User: The target is a DUF5615 domain-containing protein from the Bacteroidota/Chlorobiota group.

Target sequence: MKILFDANLSYRLVKKLAEIYPECLHVNRTGLPIPAIDRDIWDWGEKNDCIIVTNDEDFLNLSIQLGAPPKVVLLQIGNQSTTQIARILTERFEDIKALYLAEDYHVLEIF

Starting binder: SEEEKRERVIYRIERILEEVKERARRGELNRELVQRYLNEVNELLNEFGIGILRIVYEDEEALEEGRKRFIRMLRRIIEILRRRQ

Modelled complex:
């Protein structure tokens, strides 16, 4: 499964998570314009079979309006360091894998 | 009809929001109850074929902030459903 990190998250997550998520990438490495608009990120994620990881609630809106794919991990955990975000995504690997395989839900919200 | 279904779902989620707000005011809104309300909201949204949320909590000390975020999320779902055509 391929993780796509939204622009608001640090590109350093890619290196920190490379062993557990070897196909993860940051939106700045997609070839999309910088700054990328949310709908283009959405469409890119769909085309490339990505799970979008973001703190931007607009992706919940897109998921409700358009459905999956792509699936979304929505981080609602306040101001967290890149190290703390990487720890959370590592600890929640099985929950994210379940999201990827699920047929009955499209968004995993982490509080 | 689909319009009638939308109105019933919006009404039910609005009632859930009011219950959640009241329990939060009384200090009675814990994680388990939030998950029960979320499950009910998920069932209602499934009537539209909408993929639904699963919530996990990372921080026990942010429980009050988590309650506020859950209330905000319910409001956003209602707003999205009202604007959907």
């Amino acid at each position: 499964m391929k993780i796509l990190f939204d622009a608001n998250l640090s590109y350093r997550l890619v290196k920190k998570l490379a062993e557990i998520y070897p196909e993860c990438l940051h939106v700045n490495r997609t070839g999309l314009p910088i700054p990328a608009i949310d709908r283009d990120i959405w469409d890119w994620g769909e085309k490339n079979d990505c799970i979008i990881v973001t703190n931007d609630e607009d992706f919940l809106n897109l998921s409700i309006q358009l459905g999956a794919p792509p699936k979304v991990v929505l981080l609602q955990i306040g101001n967290q360091s890149t190290t703390q975000i990487a720890r959370i995504l590592t600890e929640r690997f099985e929950d994210i894998k379940a999201l990827y395989l699920a047929e009955d839900y499209h968004v995993l919200e982490i509080f | 009809s689909e319009e009638e279904k939308r109105e019933r779902v919006i009404y039910r989620i609005e009632r859930i929001l009011e219950e959640v707000k009241e329990r939060a005011r009384r200090g009675e809104l814990n994680r388990e109850l939030v998950q029960r309300y979320l499950n009910e909201v998920n069932e209602l949204l499934n009537e539209f074929g909408i993929g639904i949320l699963r919530i996990v909590y990372e921080d026990e000390e942010a429980l009050e902030e988590g309650r506020k975020r859950f209330i905000r999320m319910l409001r956003r779902i209602i707003e999205i459903l009202r604007r959907r055509q």

All structures and binding outcomes here are computed, not measured.

Rank Y57→E + E58→L against the starting binder. Y57 contacts target R92 and F111, while E58 salt-bridges target R92, lies near E91 and touches I88, I110 and F111.

Reply: They look equivalent in the prediction, so the start remains the current lead. Binder E57 keeps the tyrosine's contacts, and L58 rests against target I77, I88 and I110. Hydrophobic contact and relief from E91's like charge may offset the lost salt bridge.

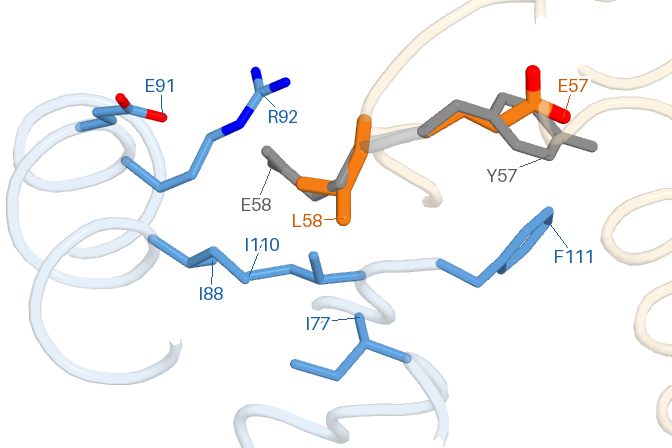
Y57→E + E58→L near target I88, R92 and F111, with old side chains gray, new ones orange and target residues blue. Each close-up shows one of several predicted models, with close polar atoms joined by dashes; only those that persist from model to model count as bonds in the text.

User: L53→P + R54→L + E58→D: good idea or bad idea? L53 touches target L60 and V107, R54 pairs its backbone with target V107 and E109, and E58 has that salt bridge.

Reply: Bad idea; predicted binding drops, and the variant has no reliable placement. Proline lacks a backbone NH and may distort the binder strand that pairs with the target, though the other mutations could contribute.

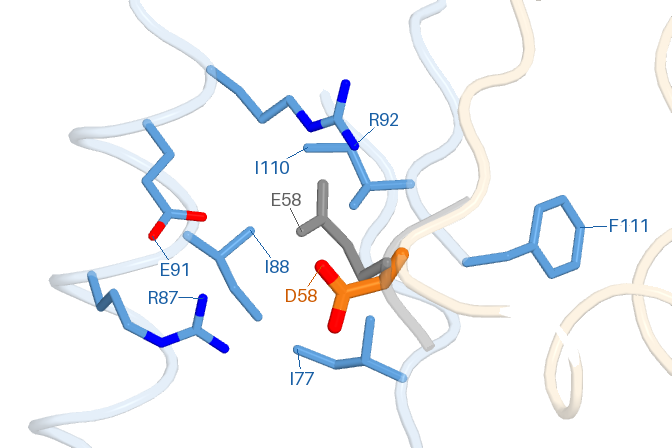
E58→D near target I88, E91 and R92.

User: What's D59→H + F70→R likely to do? D59 has no stable contact, and F70 grazes target F111.

Reply: Likely nothing to predicted binding, so the lead stays. R70 salt-bridges target E109 and leans on F111, but binder L53 leaves target L60 and binder Y57 loses its bond to R92. The changes may cancel.

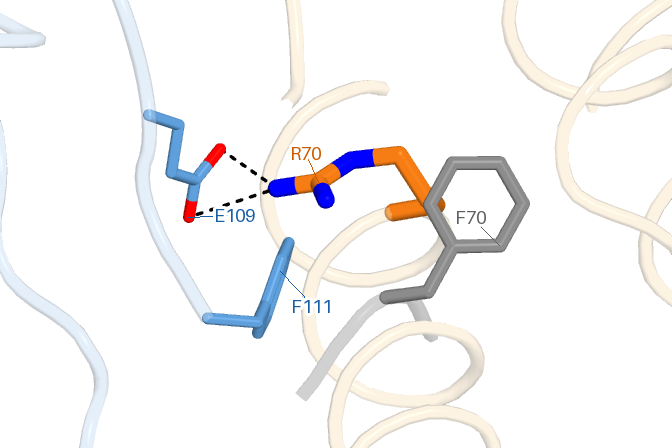
F70→R with target E109 and F111.

User: Does the binder attach better after I55→L + R72→Q + M73→S? I55 rests on target F111, R72 skims target E57, and M73 brushes target L60 and E109.

Reply: Yes, it is predicted to attach better and becomes the current lead. L55 moves against target E109, S73 hydrogen-bonds to it, and Q72 has no steady partner. Binder L38 now reaches target F111. A small hydroxyl plausibly suits the glutamate better than methionine, but no mutation is tested alone.

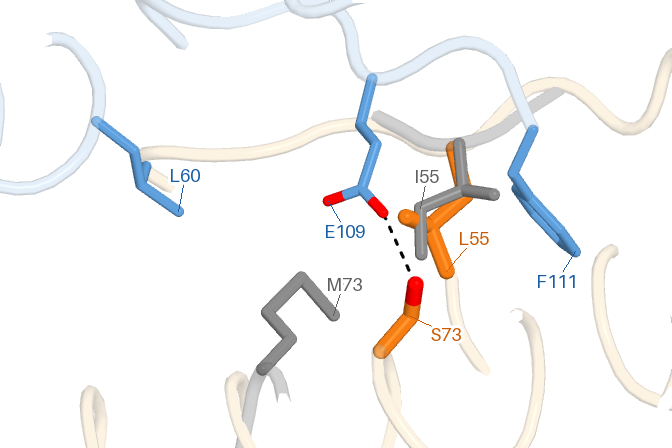
I55→L + M73→S with target L60, E109 and F111.

User: Rank L38→F + I50→E + E58→G against the current lead. L38 touches target F111, I50 grazes target D104, and E58 contacts target I88, R92, I110 and F111.

Reply: The lead is predicted to bind far more strongly, and the variant's position is uncertain. Glycine removes the side-chain contacts at 58 and may loosen the loop, while E50 could be repelled by target D104.

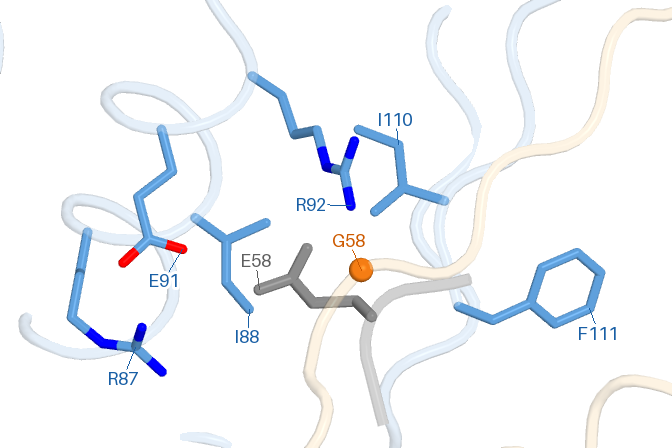
E58→G near target I88, R92 and I110.

User: N42→S + I52→V + L55→I: good or bad? N42 has no regular partner, I52 touches target I64 and pairs with H106 and V107, and L55 meets target E109.

Reply: Bad; computed binding drops, with no dependable model of the complex. Shortening 52 and restoring isoleucine at 55 may spoil the strand's fit, but there are no contacts to confirm it.

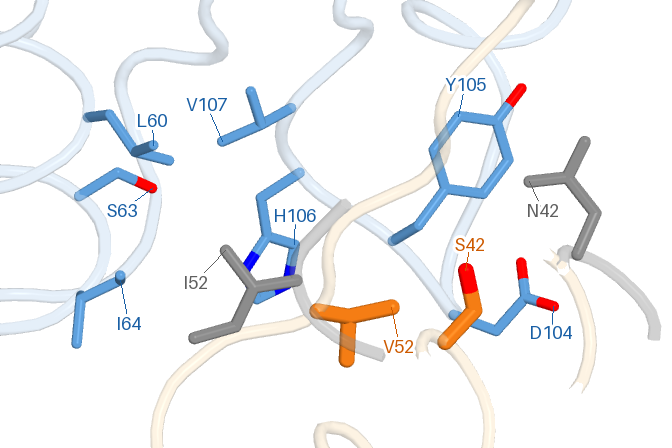
N42→S + I52→V near target I64, Y105 and V107.

User: What's R54→I + R76→V + I80→S likely to do? R54 lies against target Y105 and L108, R76 salt-bridges target E57 and E109, and I80 touches target L60 and I64.

Reply: Likely enhance predicted binding greatly, making this the lead. V76 nestles against target E57, L60 and N61, S80 hydrogen-bonds to N61 and Q65, and I54 only skims L108 and E109. Smaller side chains may let the binder's third helix settle against the target's helix, outweighing the lost salt bridges.

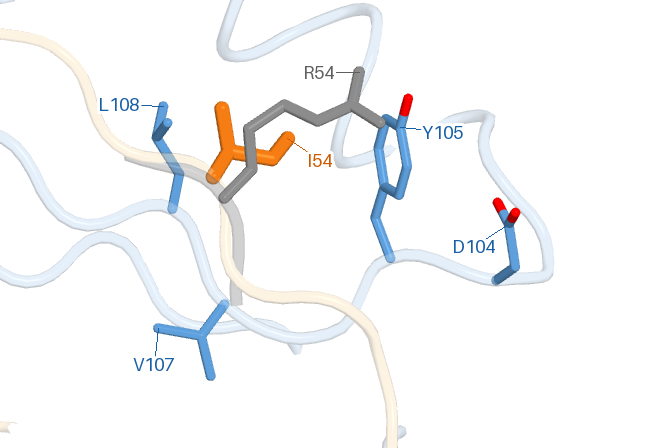
R54→I near target Y105, V107 and L108.

User: Does it attach better after N42→S + L81→V? N42 has no lasting contact, and L81 brushes target I64 and Q65.

Reply: Yes, the prediction improves, and both are carried forward. S42 just reaches target Y105 and V81 grazes target I64, which explains little. Elsewhere, binder Y57 takes over target I88 from binder E58, which loses its salt bridge. The strand seems to have slid by one residue, with binder L53 now where R54 once sat.

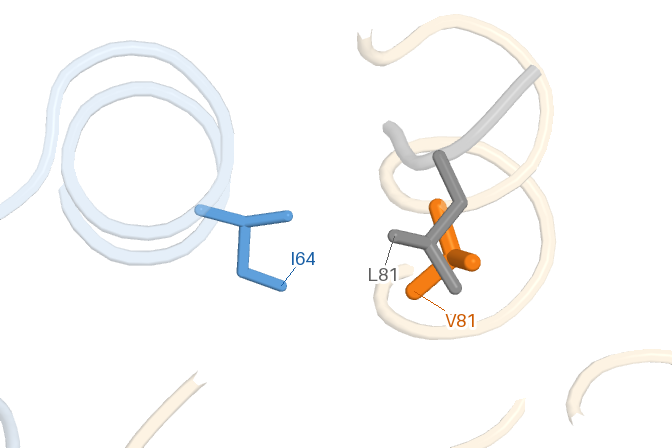
L81→V beside target I64.

User: Rank N46→I + I54→M + R69→F against the lead. N46 hydrogen-bonds to target Y105, I54 touches target F111, and R69 lies along target Q76 and G78.

Reply: The lead is far stronger in the prediction, and the variant finds no convincing pose. Isoleucine cannot make N46's side-chain hydrogen bond, and a rigid ring may suit the target loop less than flexible, polar arginine.

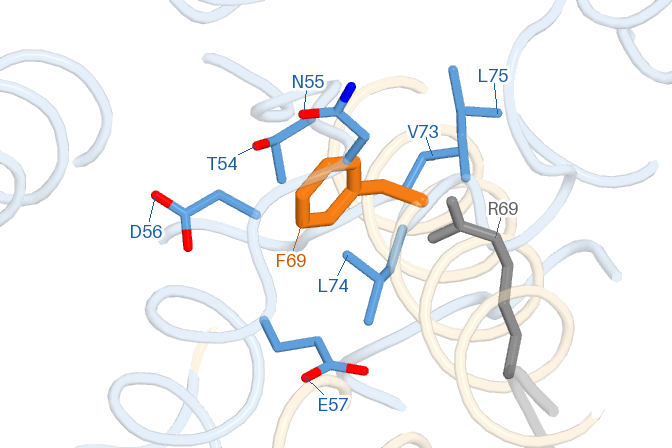
R69→F, laid onto the earlier design's pose, near target N55, D56 and L75.

User: L53→A + V56→I + E64→I + R84→L: good or bad? L53 touches target Y105 and L108, V56 grazes target F111, E64 has no steady contact, and R84 bonds to target I64's backbone.

Reply: Good; predicted affinity rises, giving a new lead. A53 keeps the leucine's contacts and backbone pairing, while positions 56 and 64 still contribute little directly. L84 lies against target I64 and Q65, and binder Y57 gains target E91 and R92. Leucine may suit that exposed isoleucine, though the credit cannot be divided.

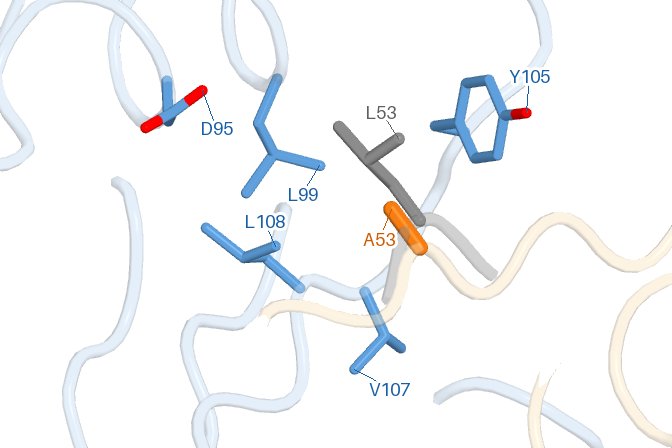
L53→A near target Y105, V107 and L108.

User: What's E60→D + G66→K + R69→A likely to do? E60 and G66 have no stable contacts, while R69 touches target Q76 and I77 and hydrogen-bonds to Q76's backbone.

Reply: Likely diminish predicted binding sharply. D60 stays unengaged, K66 and A69 both meet target F111, and binder L38 loses it. Alanine cannot reach the target loop as arginine does, and lysine may crowd space that glycine leaves open.

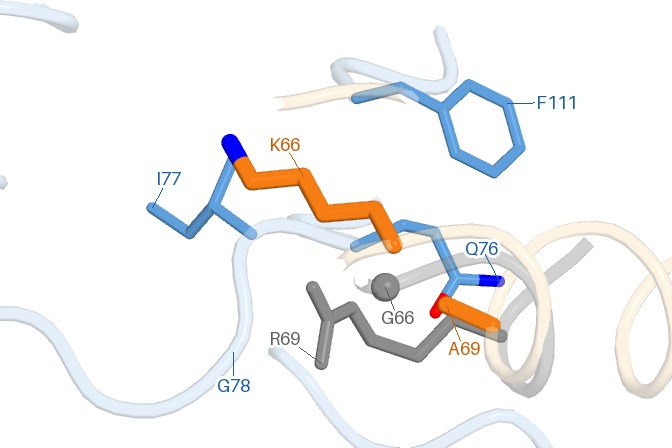
G66→K + R69→A with target Q76, I77 and F111.

User: Does it attach better after F48→L + G66→K + R83→Q? Only R83 has a steady contact, a hydrogen bond to target N61.

Reply: No, it is predicted to attach less well. Q83 merely brushes target N61 and Q65, and L48 makes no stable contact. K66 again meets target F111, and binder L55 again loses target I110. Both crowding and the missing hydrogen bond could matter.

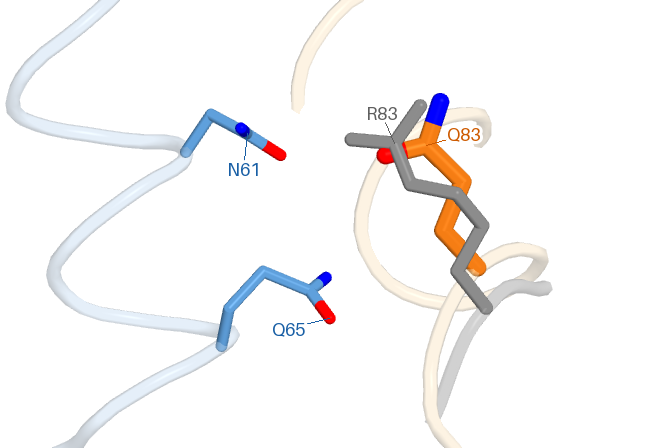
R83→Q with target N61 and Q65.

User: Rank L55→A + Y57→K + R69→M against the lead. L55 touches target R92, D95 and I110, Y57 covers target I88, E91 and R92, and R69 holds the Q76 loop.

Reply: The lead is predicted to bind much more strongly. A55 loses target D95 and I110, K57 leaves the target helix and touches F111, and M69 reaches Q76 without hydrogen bonding. Shrinking the leucine and removing the ring probably leaves this patch poorly covered.

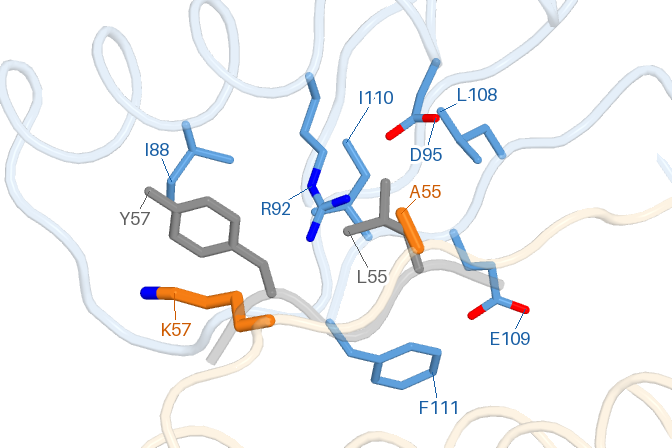
L55→A + Y57→K near target I88, R92 and I110.

User: I52→V + S73→L + L84→F: good or bad? I52 touches target V107 and E109, S73 hydrogen-bonds to E109, and L84 meets target I64 and Q65.

Reply: Bad; modelled binding falls steeply. V52 loses target E109, F84 loses Q65, and L73 sits against E109 with no hydrogen bond to offer. Covering a carboxylate with a nonpolar group is a plausible cost.

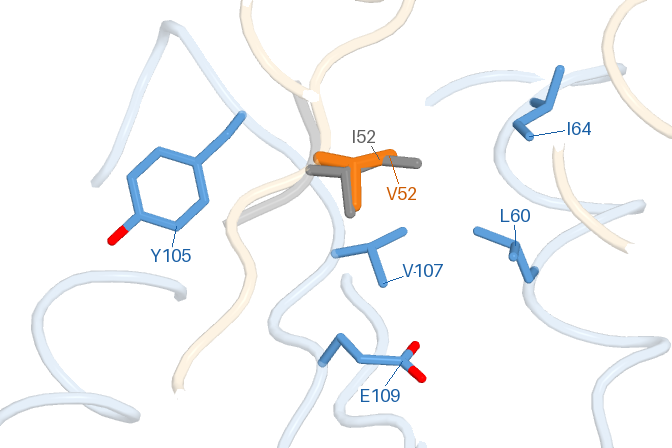
I52→V near target L60, V107 and E109.

User: What's L38→A + A53→P + Y57→Q + R69→K likely to do? L38 touches target F111, A53 pairs with target V107 and E109, Y57 covers the target's I88 patch, and R69 bonds to target Q76.

Reply: Likely weaken predicted binding a great deal. A38 loses target F111, P53 loses backbone pairing with V107, and Q57 shifts to I110 and F111. K69 touches Q76 without the hydrogen bond, hinting that positive charge alone cannot replace arginine.

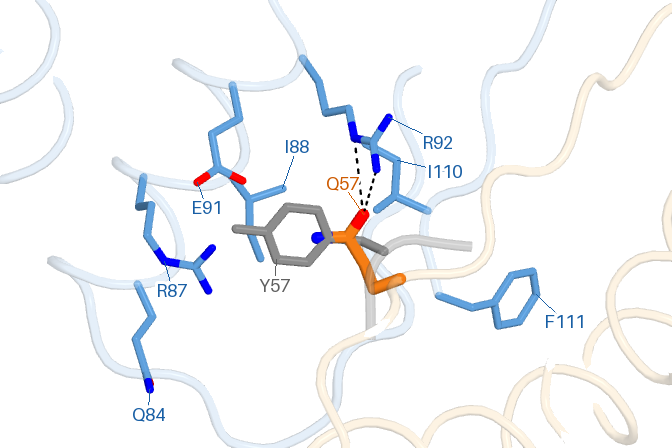
Y57→Q near target I88, E91 and R92.

User: Does it attach better after I50→S + E58→I + R69→F? I50 touches target I64, E58 contacts target I77 and F111 and bonds to G78's backbone, and R69 bonds to target Q76.

Reply: No, far less well in the prediction. S50 only skims target I64, and I58 loses I77 and G78. F69 spreads over target Q76, I77, G78 and F111 but forms no hydrogen bond. This loop seems to favor polar partners for its backbone.

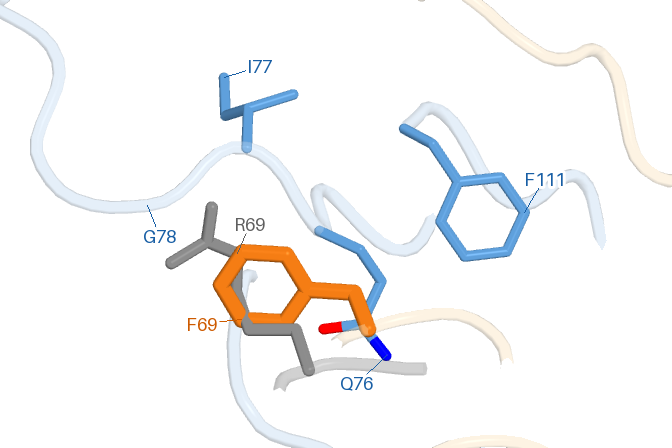
R69→F with target Q76, I77, G78 and F111.

User: Rank A53→E + I54→L + F70→W against the lead. A53 touches target Y105 and L108, while I54 and F70 rest on target F111.

Reply: They look equivalent in predicted binding, so the lead stays. E53 loses target L108 but keeps its backbone pairing, and L54 and W70 both retain F111. Preserving the pairing and the hydrophobic cover seems to be enough.

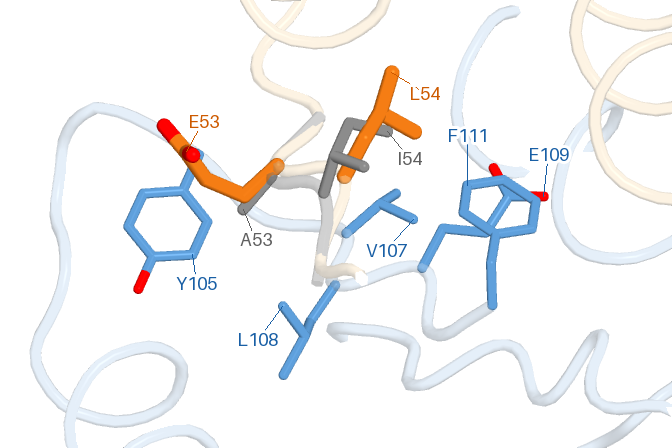
A53→E + I54→L near target Y105, E109 and F111.

User: Which design is best overall, and what does this target want?

Reply: The best carries the mutations from rounds 4, 7, 8 and 10. It is predicted to bind far more strongly than the start, with a confidently modelled interface.

Final binder: SEEEKRERVIYRIERILEEVKERARRGELNRELVQRYLNEVSELLNEFGIGIAILIYEDEEALIEGRKRFIQSLRVIIESVRRLQ

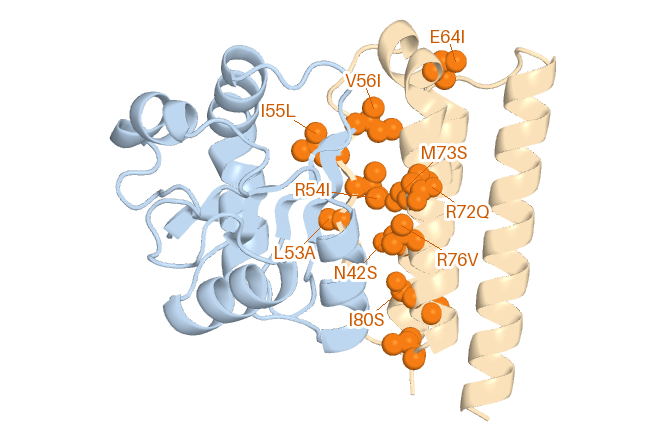
The final complex, with the target pale blue, the binder pale orange and side chains that differ from the start as orange spheres.

The predictions favor a binder strand, from G51 into the loop at E58, whose backbone pairs with target H106 through F111. They favor hydrophobic side chains at binder 38, 54 and 70 around target F111, isoleucine at 52, leucine at 55 against target I110, and, in the final arrangement, tyrosine at 57 over target I88, E91 and R92.

Along the target's E57 to Q65 helix, they favor compact V76 and S80 on the binder, with nonpolar I50 and L84 against target I64. The preferred polar pairs, binder first, are S73 with E109, R83 with N61, E58 with G78's backbone and R69 with Q76's backbone.

They argue against proline at binder 53, valine at 52, lysine at 66, leucine at 73 and above all replacing R69, since every such replacement accompanies a large predicted loss. Because mutations always come in groups, each of these preferences remains an inference.